# Fitting a nanobody to an HD domain-containing protein

This site on an HD domain-containing protein from Pseudomonadota poses a mixed chemical problem. Its helices present aromatic and aliphatic side chains beside acidic ones, while its loops offer hydroxyls and backbone groups. A binder has to cover the greasy surface without leaving buried polar groups unpaired.

Target sequence: MAGKRKGLTFDPELLYIAAMFHDYGLTASYGESHLRYEVDGANAARDFLRSHGISEADGQSVWLAIALHTTNGISPHLYPIAALLAEGANMDLVGAGYDDFTAAQRSAVETVYPRPPQFAEGFLQALYDSLKHRPETTQGTGLADVMAYKDPGFRRRDFSNLMRKSRWAVGQ

Starting nanobody (VHH): QVQLVESGGGLVQVGGSLRLSCVVSGSVYGPMKEGWYRQAPGKRREMVADIFGPVFTKYAGSVKGRFTISRDNAKKTSYLQMNNVKPEDTGVYYCRLETMKLYWGQGTQVTVSS

Backbone model:
């Protein structure tokens, strides 16, 4: 594996670990967390890598790839692991970039992330159930759409409204 | 309607072997971490083994080298292979599935006799 990363400028084993942990922050272990789930998963992956003697630099590379994997428009401009992880998460949902992973890597990830029937609605409900205790962590992300879809009382943060009603706007 | 059904418990002699199985039925979404926990009379339920993915396993120190957790993804089944059992392994064994929700089986009794 190390010899094959020369042409792609990334470590495939680090990408594999990133892919395995990218949604780990959605597990029930984080039912009392108020961090973004991406951060919880990134922390778990970094802790795993540290416990296996992986360098802090490589651990941080995986941490950042996971933390930003849902951040459209930024992840593609980072380093290859971060870009490929974001593309792999899209491939999992919509099939983009399928050929950038080996068959073994895809199979190992699918072992952990199965695809039952009627996946879209079931997954959206599971996302809501996992995140409804920390709705503030979804603001400014696509997960706010899931919150709004499932909870009529959810209100999106509106930056323009914050600007217009800020303490700096008093007397304007 | 996710259900976990354990099987394979029973009486086993000290130094013997037993294999527990846990079948998962129903639709599961998100990441899947499976495990086995046990509870002896008068004690807390304690972790025995966890598995996340094909190679990410963790064991309680008291069972390392004797017990092995594994998974057959096609059968939606996890296994706990218990070798060289000791009297302190006696208890009710529960399978645990951690996804976006937490699920427990009803438990299966393992009794180690001398």
């Amino acid at each position: 594996m190390a010899g094959k990363r020369k042409g792609l400028t990334f470590d495939p084993e680090l990408l594999y670990i990133a892919a395995m942990f990218h949604d780990y922050g959605l597990t029930a272990s984080y039912g009392e967390s108020h961090l973004r789930y991406e951060v919880d998963g990134a922390n778990a992956a970094r802790d795993f890598l540290r416990s296996h003697g992986i360098s802090e630099a490589d651990g941080q590379s995986v941490w950042l790839a996971i933390a930003l994997h849902t951040t459209n428009g930024i992840s593609p401009h980072l380093y290859p692991i971060a870009a490929l992880l974001a593309e792999g998460a899209n491939m999992d949902l919509v099939g983009a970039g399928y050929d950038d992973f080996t068959a073994a890597q895809r199979s190992a990830v699918e072992t952990v992330y199965p695809r039952p029937p009627q996946f879209a609605e079931g997954f959206l409900q599971a996302l809501y159930d996992s995140l409804k205790h920390r709705p503030e962590t979804t603001q400014g992300t696509g997960l706010a759409d899931v919150m709004a879809y499932k909870d009529p009382g959810f209100r999106r943060r509106d930056f323009s409204n914050l600007m217009r009603k800020s303490r700096w706007a008093v007397g304007q | 309607q996710v259900q976990l059904v354990e099987s394979g418990g029973g009486l086993v002699q000290v130094g013997g072997s037993l294999r527990l199985s846990c079948v998962v039925s129903g639709s599961v979404y998100g990441p899947m971490k499976e495990g086995w926990y046990r509870q002896a009379p008068g004690k807390r339920r304690e972790m025995v083994a966890d598995i996340f993915g094909p190679v990410f396993t963790k064991y309680a120190g008291s069972v390392k080298g004797r017990f092995t957790i594994s998974r057959d993804n096609a059968k939606k089944t996890s296994y706990l292979q218990m070798n060289n059992v000791k009297p302190e392994d006696t208890g009710v064994y529960y399978c645990r599935l951690e996804t976006m929700k937490l699920y427990w089986g009803q438990g299966t009794q393992v009794t180690v006799s001398s």

All structures and binding changes here are computed, not measured. Numbering is sequential along each chain, with no antibody scheme applied.

At the start, the nanobody's CDR1 lies against target T27 and the stretch from V112 to A126. CDR2 covers the area around target M20 and F48, while CDR3 meets target L26 to S29 and the helix bearing D129. Mutations always refer to the nanobody.

## V55->Y

V55 in CDR2 has no steady contact with the target. With tyrosine there, the mutant is expected to be a stronger binder than the start, and Y55 is carried forward. The ring only grazes target Y16 and A104, while binder M32 gains packing on target V112 and binder F52 loses target F21. Longer reach may help, though such light contacts explain little.

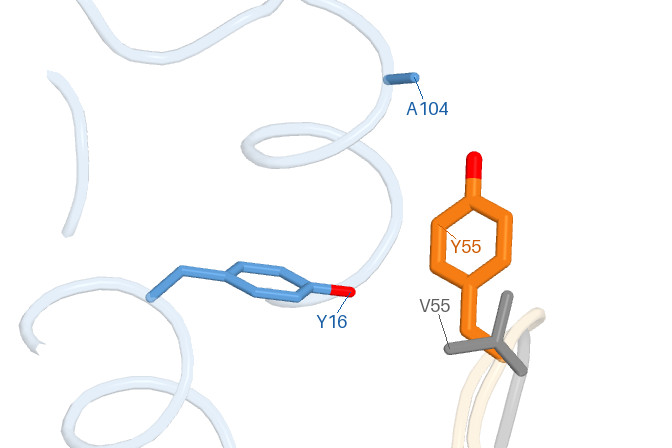
V55->Y beside target Y16 and A104, with the old side chain gray, the new one orange and target residues blue. Dashes in these pictures mark polar contacts in a single prediction; only those that persist from model to model count as bonds in the text.

## F52->M

F52 in CDR2 rests against target M20, Y24 and V112. Methionine is expected to make a far weaker binder than the best design so far. The model cannot place this mutant reliably, but a flexible chain plausibly fills this hydrophobic patch less well than a flat ring.

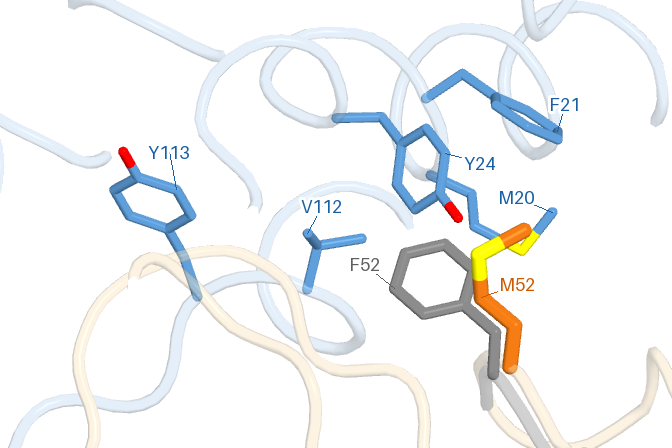
F52->M among target M20, F21, Y24, V112 and Y113.

## Y29->V and T99->S

Y29 in CDR1 spans target P116, F119, G122, F123 and A126, and T99 in CDR3 shares a backbone hydrogen bond with target A28. The double mutant is expected to be a far weaker binder. No dependable bound structure emerges. Valine probably cannot cover the surface that tyrosine does, although this pair alone cannot assign the blame.

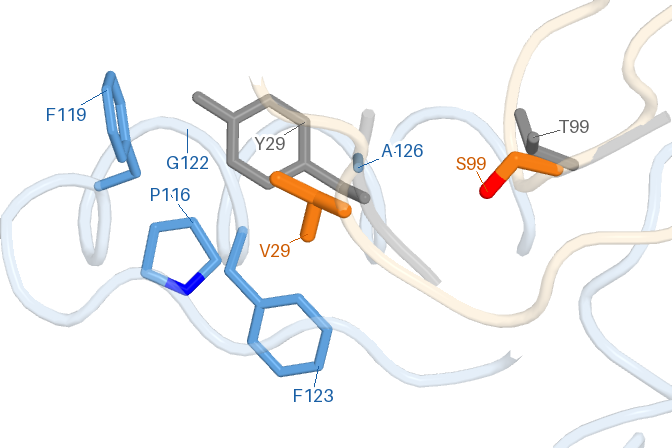
Y29->V and T99->S with target P116, F119, G122, F123 and A126.

## K101->Y and L102->F

In the best design so far, these CDR3 residues only brush the target, K101 at A28 and D129, and L102 at A28. Together the mutations are expected to give a stronger binder, and both are kept. Y101 lies against target A126 and D129 and hydrogen-bonds to the latter, while F102 settles on target A28. The added packing and hydroxyl bond seem to outweigh lost CDR1 contacts with target V112 and A126.

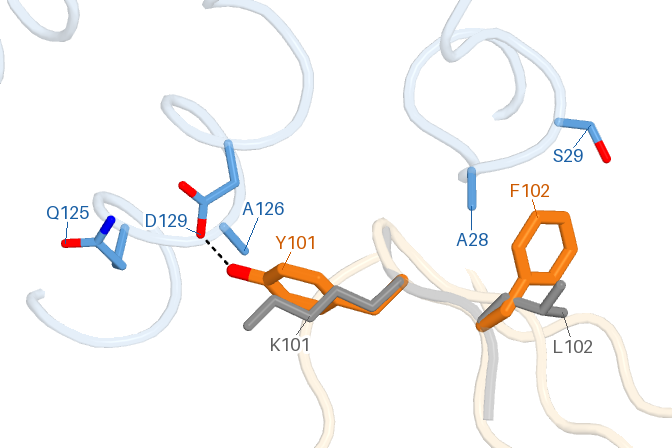
K101->Y and L102->F near target A28, A126 and D129.

## S27->V and Y55->F

S27 in CDR1 contacts target P116, and Y55 just reaches target Y16. The prediction is a stronger binder, so both mutations carry forward. V27 still meets P116, while F55 nestles against target Y16, I17 and F48. Binder P31 adds target Y24 and L26, and binder M32 regains its backbone bond to target V112. Shedding hydroxyls may suit both nonpolar surfaces, but the two effects are not separated.

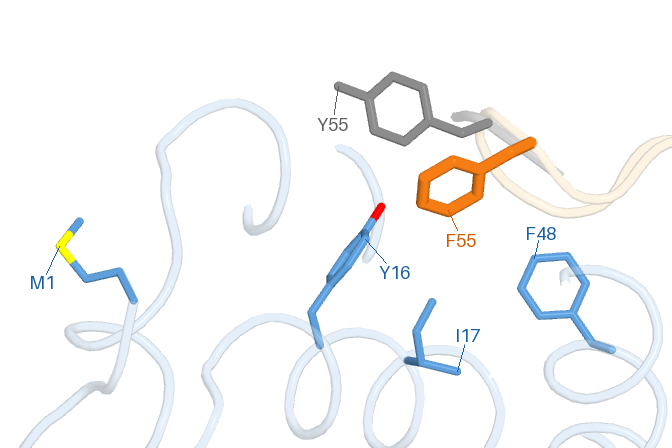
Y55->F beside target Y16, I17 and F48.

## F52->L

The F52 ring still touches target M20, Y24 and V112. This mutant is expected to be a far weaker binder than the best design so far. Leucine trades target V112 for F21, and CDR1 loses contacts with target Y24, L26 and P116. Taken with the methionine result, this suggests that position 52 needs the ring's size and shape as well as hydrophobicity.

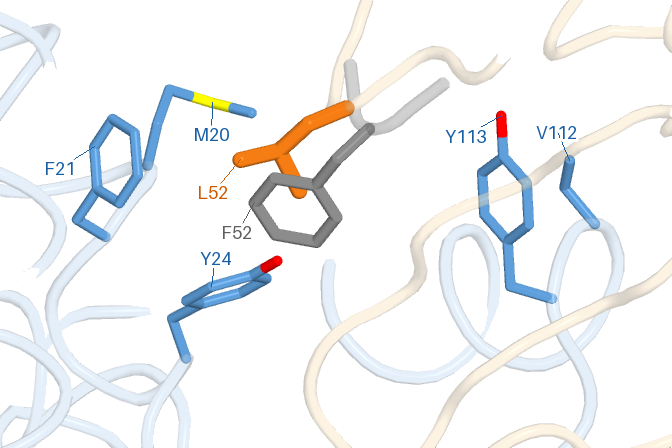
F52->L among target M20, F21, Y24, V112 and Y113.

## F52->L and E98->D

F52 sits on target M20, Y24 and V112. E98 in CDR3 leans on target T27 and S29, hydrogen-bonding to S29 and to the backbone of A28 and S29. Changing both is expected to yield a far weaker binder. D98 keeps the bonds but not the packing, and L52 touches only target M20 and F21. Since F52->L alone is already very costly, the aspartate's share is unclear.

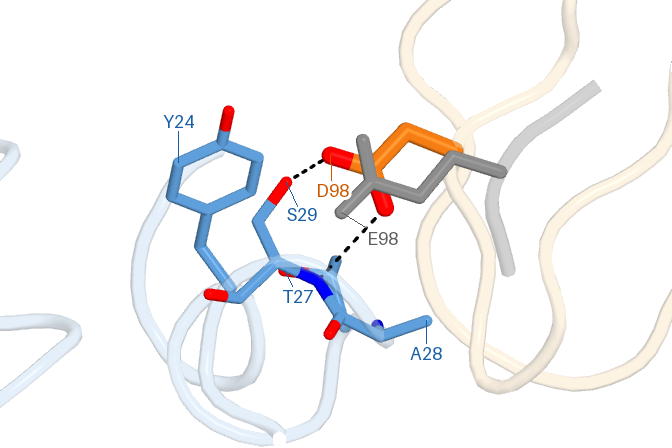
E98->D beside target Y24, T27, A28 and S29.

## V27->S and Y101->K

V27 touches target P116, while Y101 engages target A126 and D129. Restoring both starting residues is expected to produce a weaker binder. S27 retains its contact, but K101 merely skims target A28 and D129. Opposite charge may be a poor substitute for tyrosine's packing and hydrogen bond, though position 27 could also contribute.

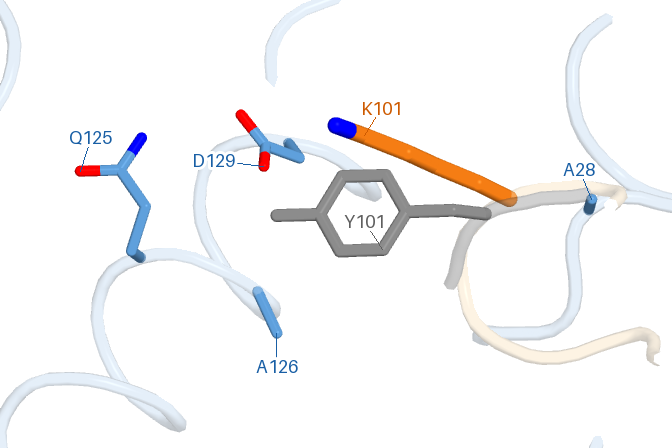
Y101->K near target A28, Q125, A126 and D129.

## K33->L and E98->D

K33 in CDR1 lies along target Y24 and hydrogen-bonds to it, and E98 holds the target loop from T27 to S29. A far weaker binder is expected. The model finds no convincing way to seat it. Removing one polar group and shortening another may undermine these neighbouring anchors.

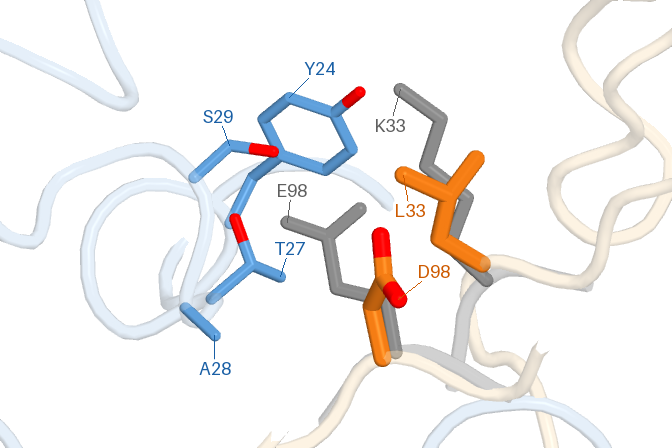
K33->L and E98->D, laid onto the earlier design's pose, with target Y24, T27, A28 and S29.

## T99->S

T99 contacts target A28 through a bond between backbones. Serine alone is expected to make a weaker binder. That bond survives, but CDR1 loses contacts with target Y24, L26 and P116 as others form. Threonine's branched side chain may help shape the binding loops. The penalty is smaller than when Y29->V accompanies it, which suggests that Y29 matters too.

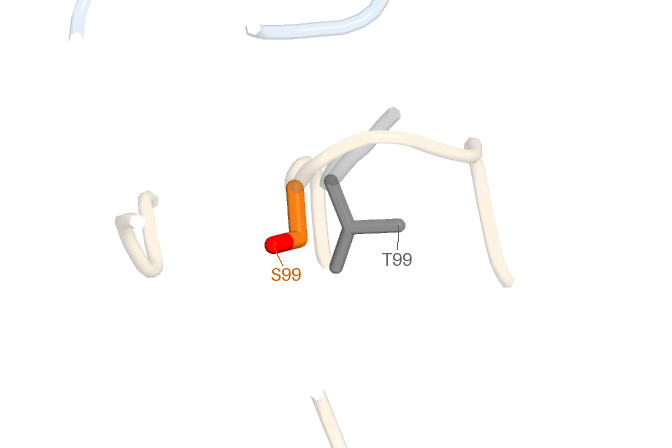
T99->S, with no target residue close enough to be drawn.

## F102->L

F102 rests on target A28. With leucine back in place, the mutant is expected to be a weaker binder. L102 hardly reaches A28, and binder F55 loses target Y16 and I17. This isolates a benefit of phenylalanine, whose broad face probably covers the small alanine better.

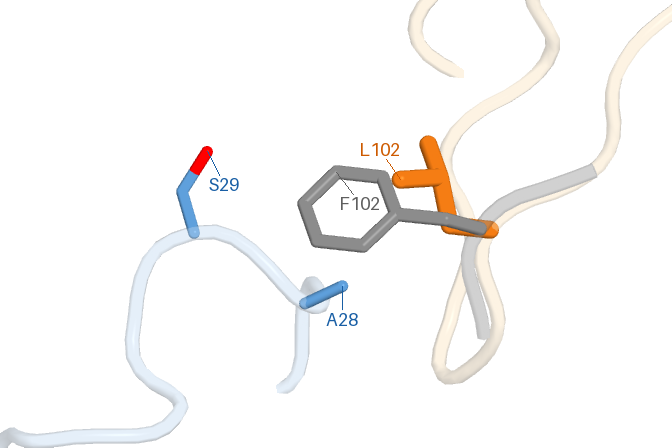
F102->L beside target A28 and S29.

## E98->D and T99->S

E98 and T99 both hydrogen-bond to the target loop around A28. Trimming both is expected to give a weaker binder. The bonds persist, but D98 no longer touches target T27, and binder P31 loses target Y24 and L26. The outcome resembles that of T99->S alone, so a separate cost for aspartate is not established.

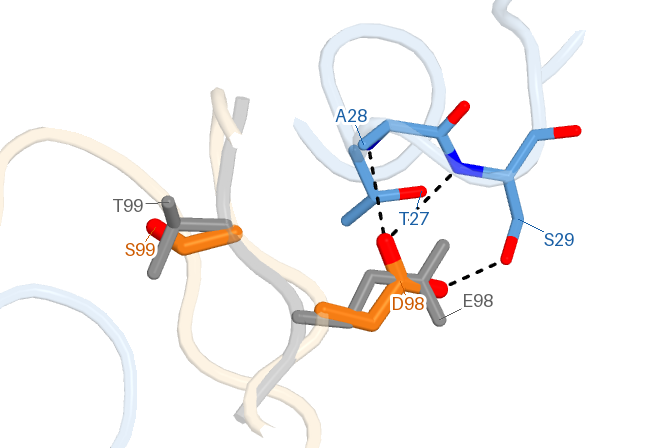
E98->D and T99->S with target T27, A28 and S29.

## K33->L

K33 offers target Y24 both packing and a hydrogen bond. The leucine mutant is expected to be a far weaker binder, even with E98 intact. It keeps the packing but cannot make the bond, and other CDR1 contacts with target Y24, L26 and P116 disappear. The tyrosine hydroxyl likely needs a polar partner.

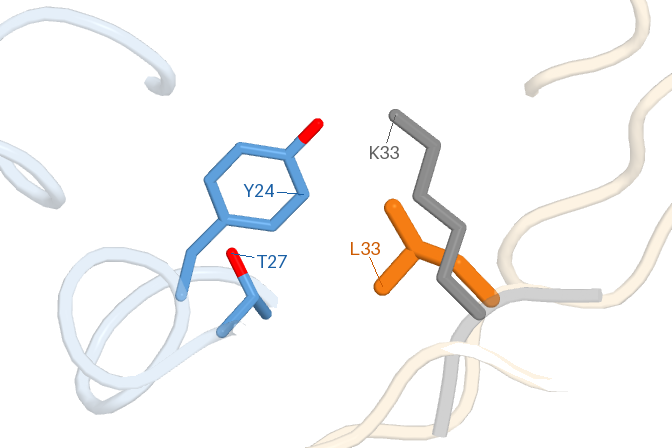
K33->L beside target Y24 and T27.

## M100->N

M100 in CDR3 reaches among target L26, F123, A126 and S130. Here the expectation is a weaker binder. Asparagine retains only A126, probably because it is too short and polar for this largely hydrophobic spot. Binder F55 and Y101 also lose some packing.

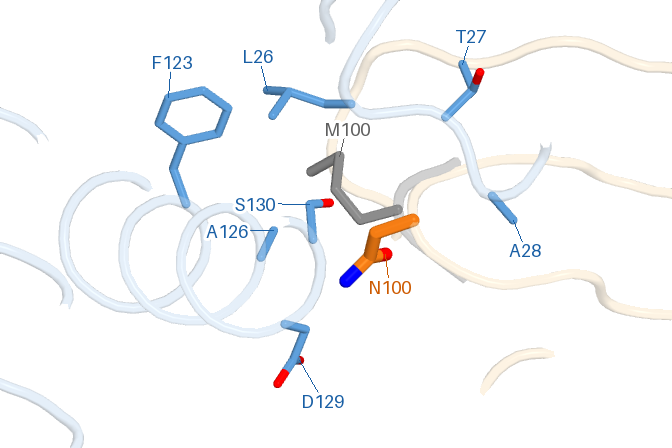
M100->N with target L26, F123, A126 and S130.

## P31->E

P31 in CDR1 is tucked against target D23, Y24, L26, T27 and Y113. Glutamate is expected to make a far weaker binder. With no trustworthy bound structure, the reason is uncertain. The mutation removes proline's rigidity and could force a negative charge into a snug space near acidic target D23.

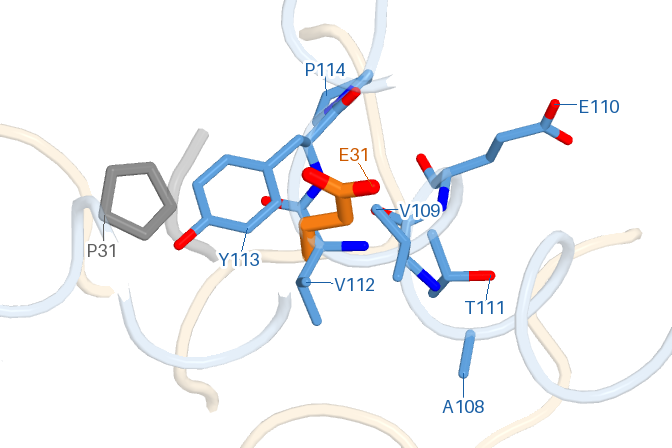
P31->E, laid onto the earlier design's pose, with target residues A108 through P114.

## S27->V, V55->F, K101->Y and L102->F together

The best design overall carries these four mutations. It is expected to be a far stronger binder than the start, and its interface is predicted with moderate confidence.

Final nanobody: QVQLVESGGGLVQVGGSLRLSCVVSGVVYGPMKEGWYRQAPGKRREMVADIFGPFFTKYAGSVKGRFTISRDNAKKTSYLQMNNVKPEDTGVYYCRLETMYFYWGQGTQVTVSS

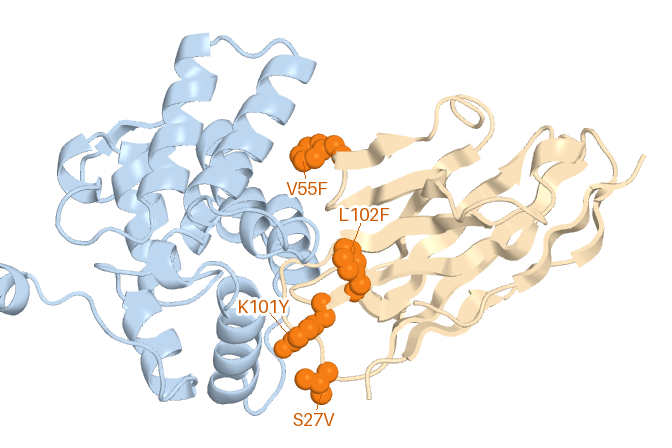
The whole final complex, with the target pale blue, the binder pale orange and side chains that differ from the start as orange spheres.

The predictions favor aromatic coverage of this target's helices. On the binder, that means F52 against target M20, Y24 and V112, and probably Y29 against target F119 and F123. F102 helps by covering target A28 in the loop. Binder F55 near target I17 and F48, Y101 at target D129, and V27 at target P116 are also favored, though their evidence comes from paired mutations.

Among these rings, the model prefers a compact proline at binder position 31, a hydrogen-bonding lysine at 33, threonine at 99 and a long nonpolar chain at 100. Binder E98 supplies hydrogen bonds to the target loop, and no mutant that shortens it is predicted to gain. The changes to avoid, on these predictions, are swapping the ring at 52 or 102 for an aliphatic chain, removing the polar partner of target Y24, and placing an acid at 31 or a short polar residue at 100.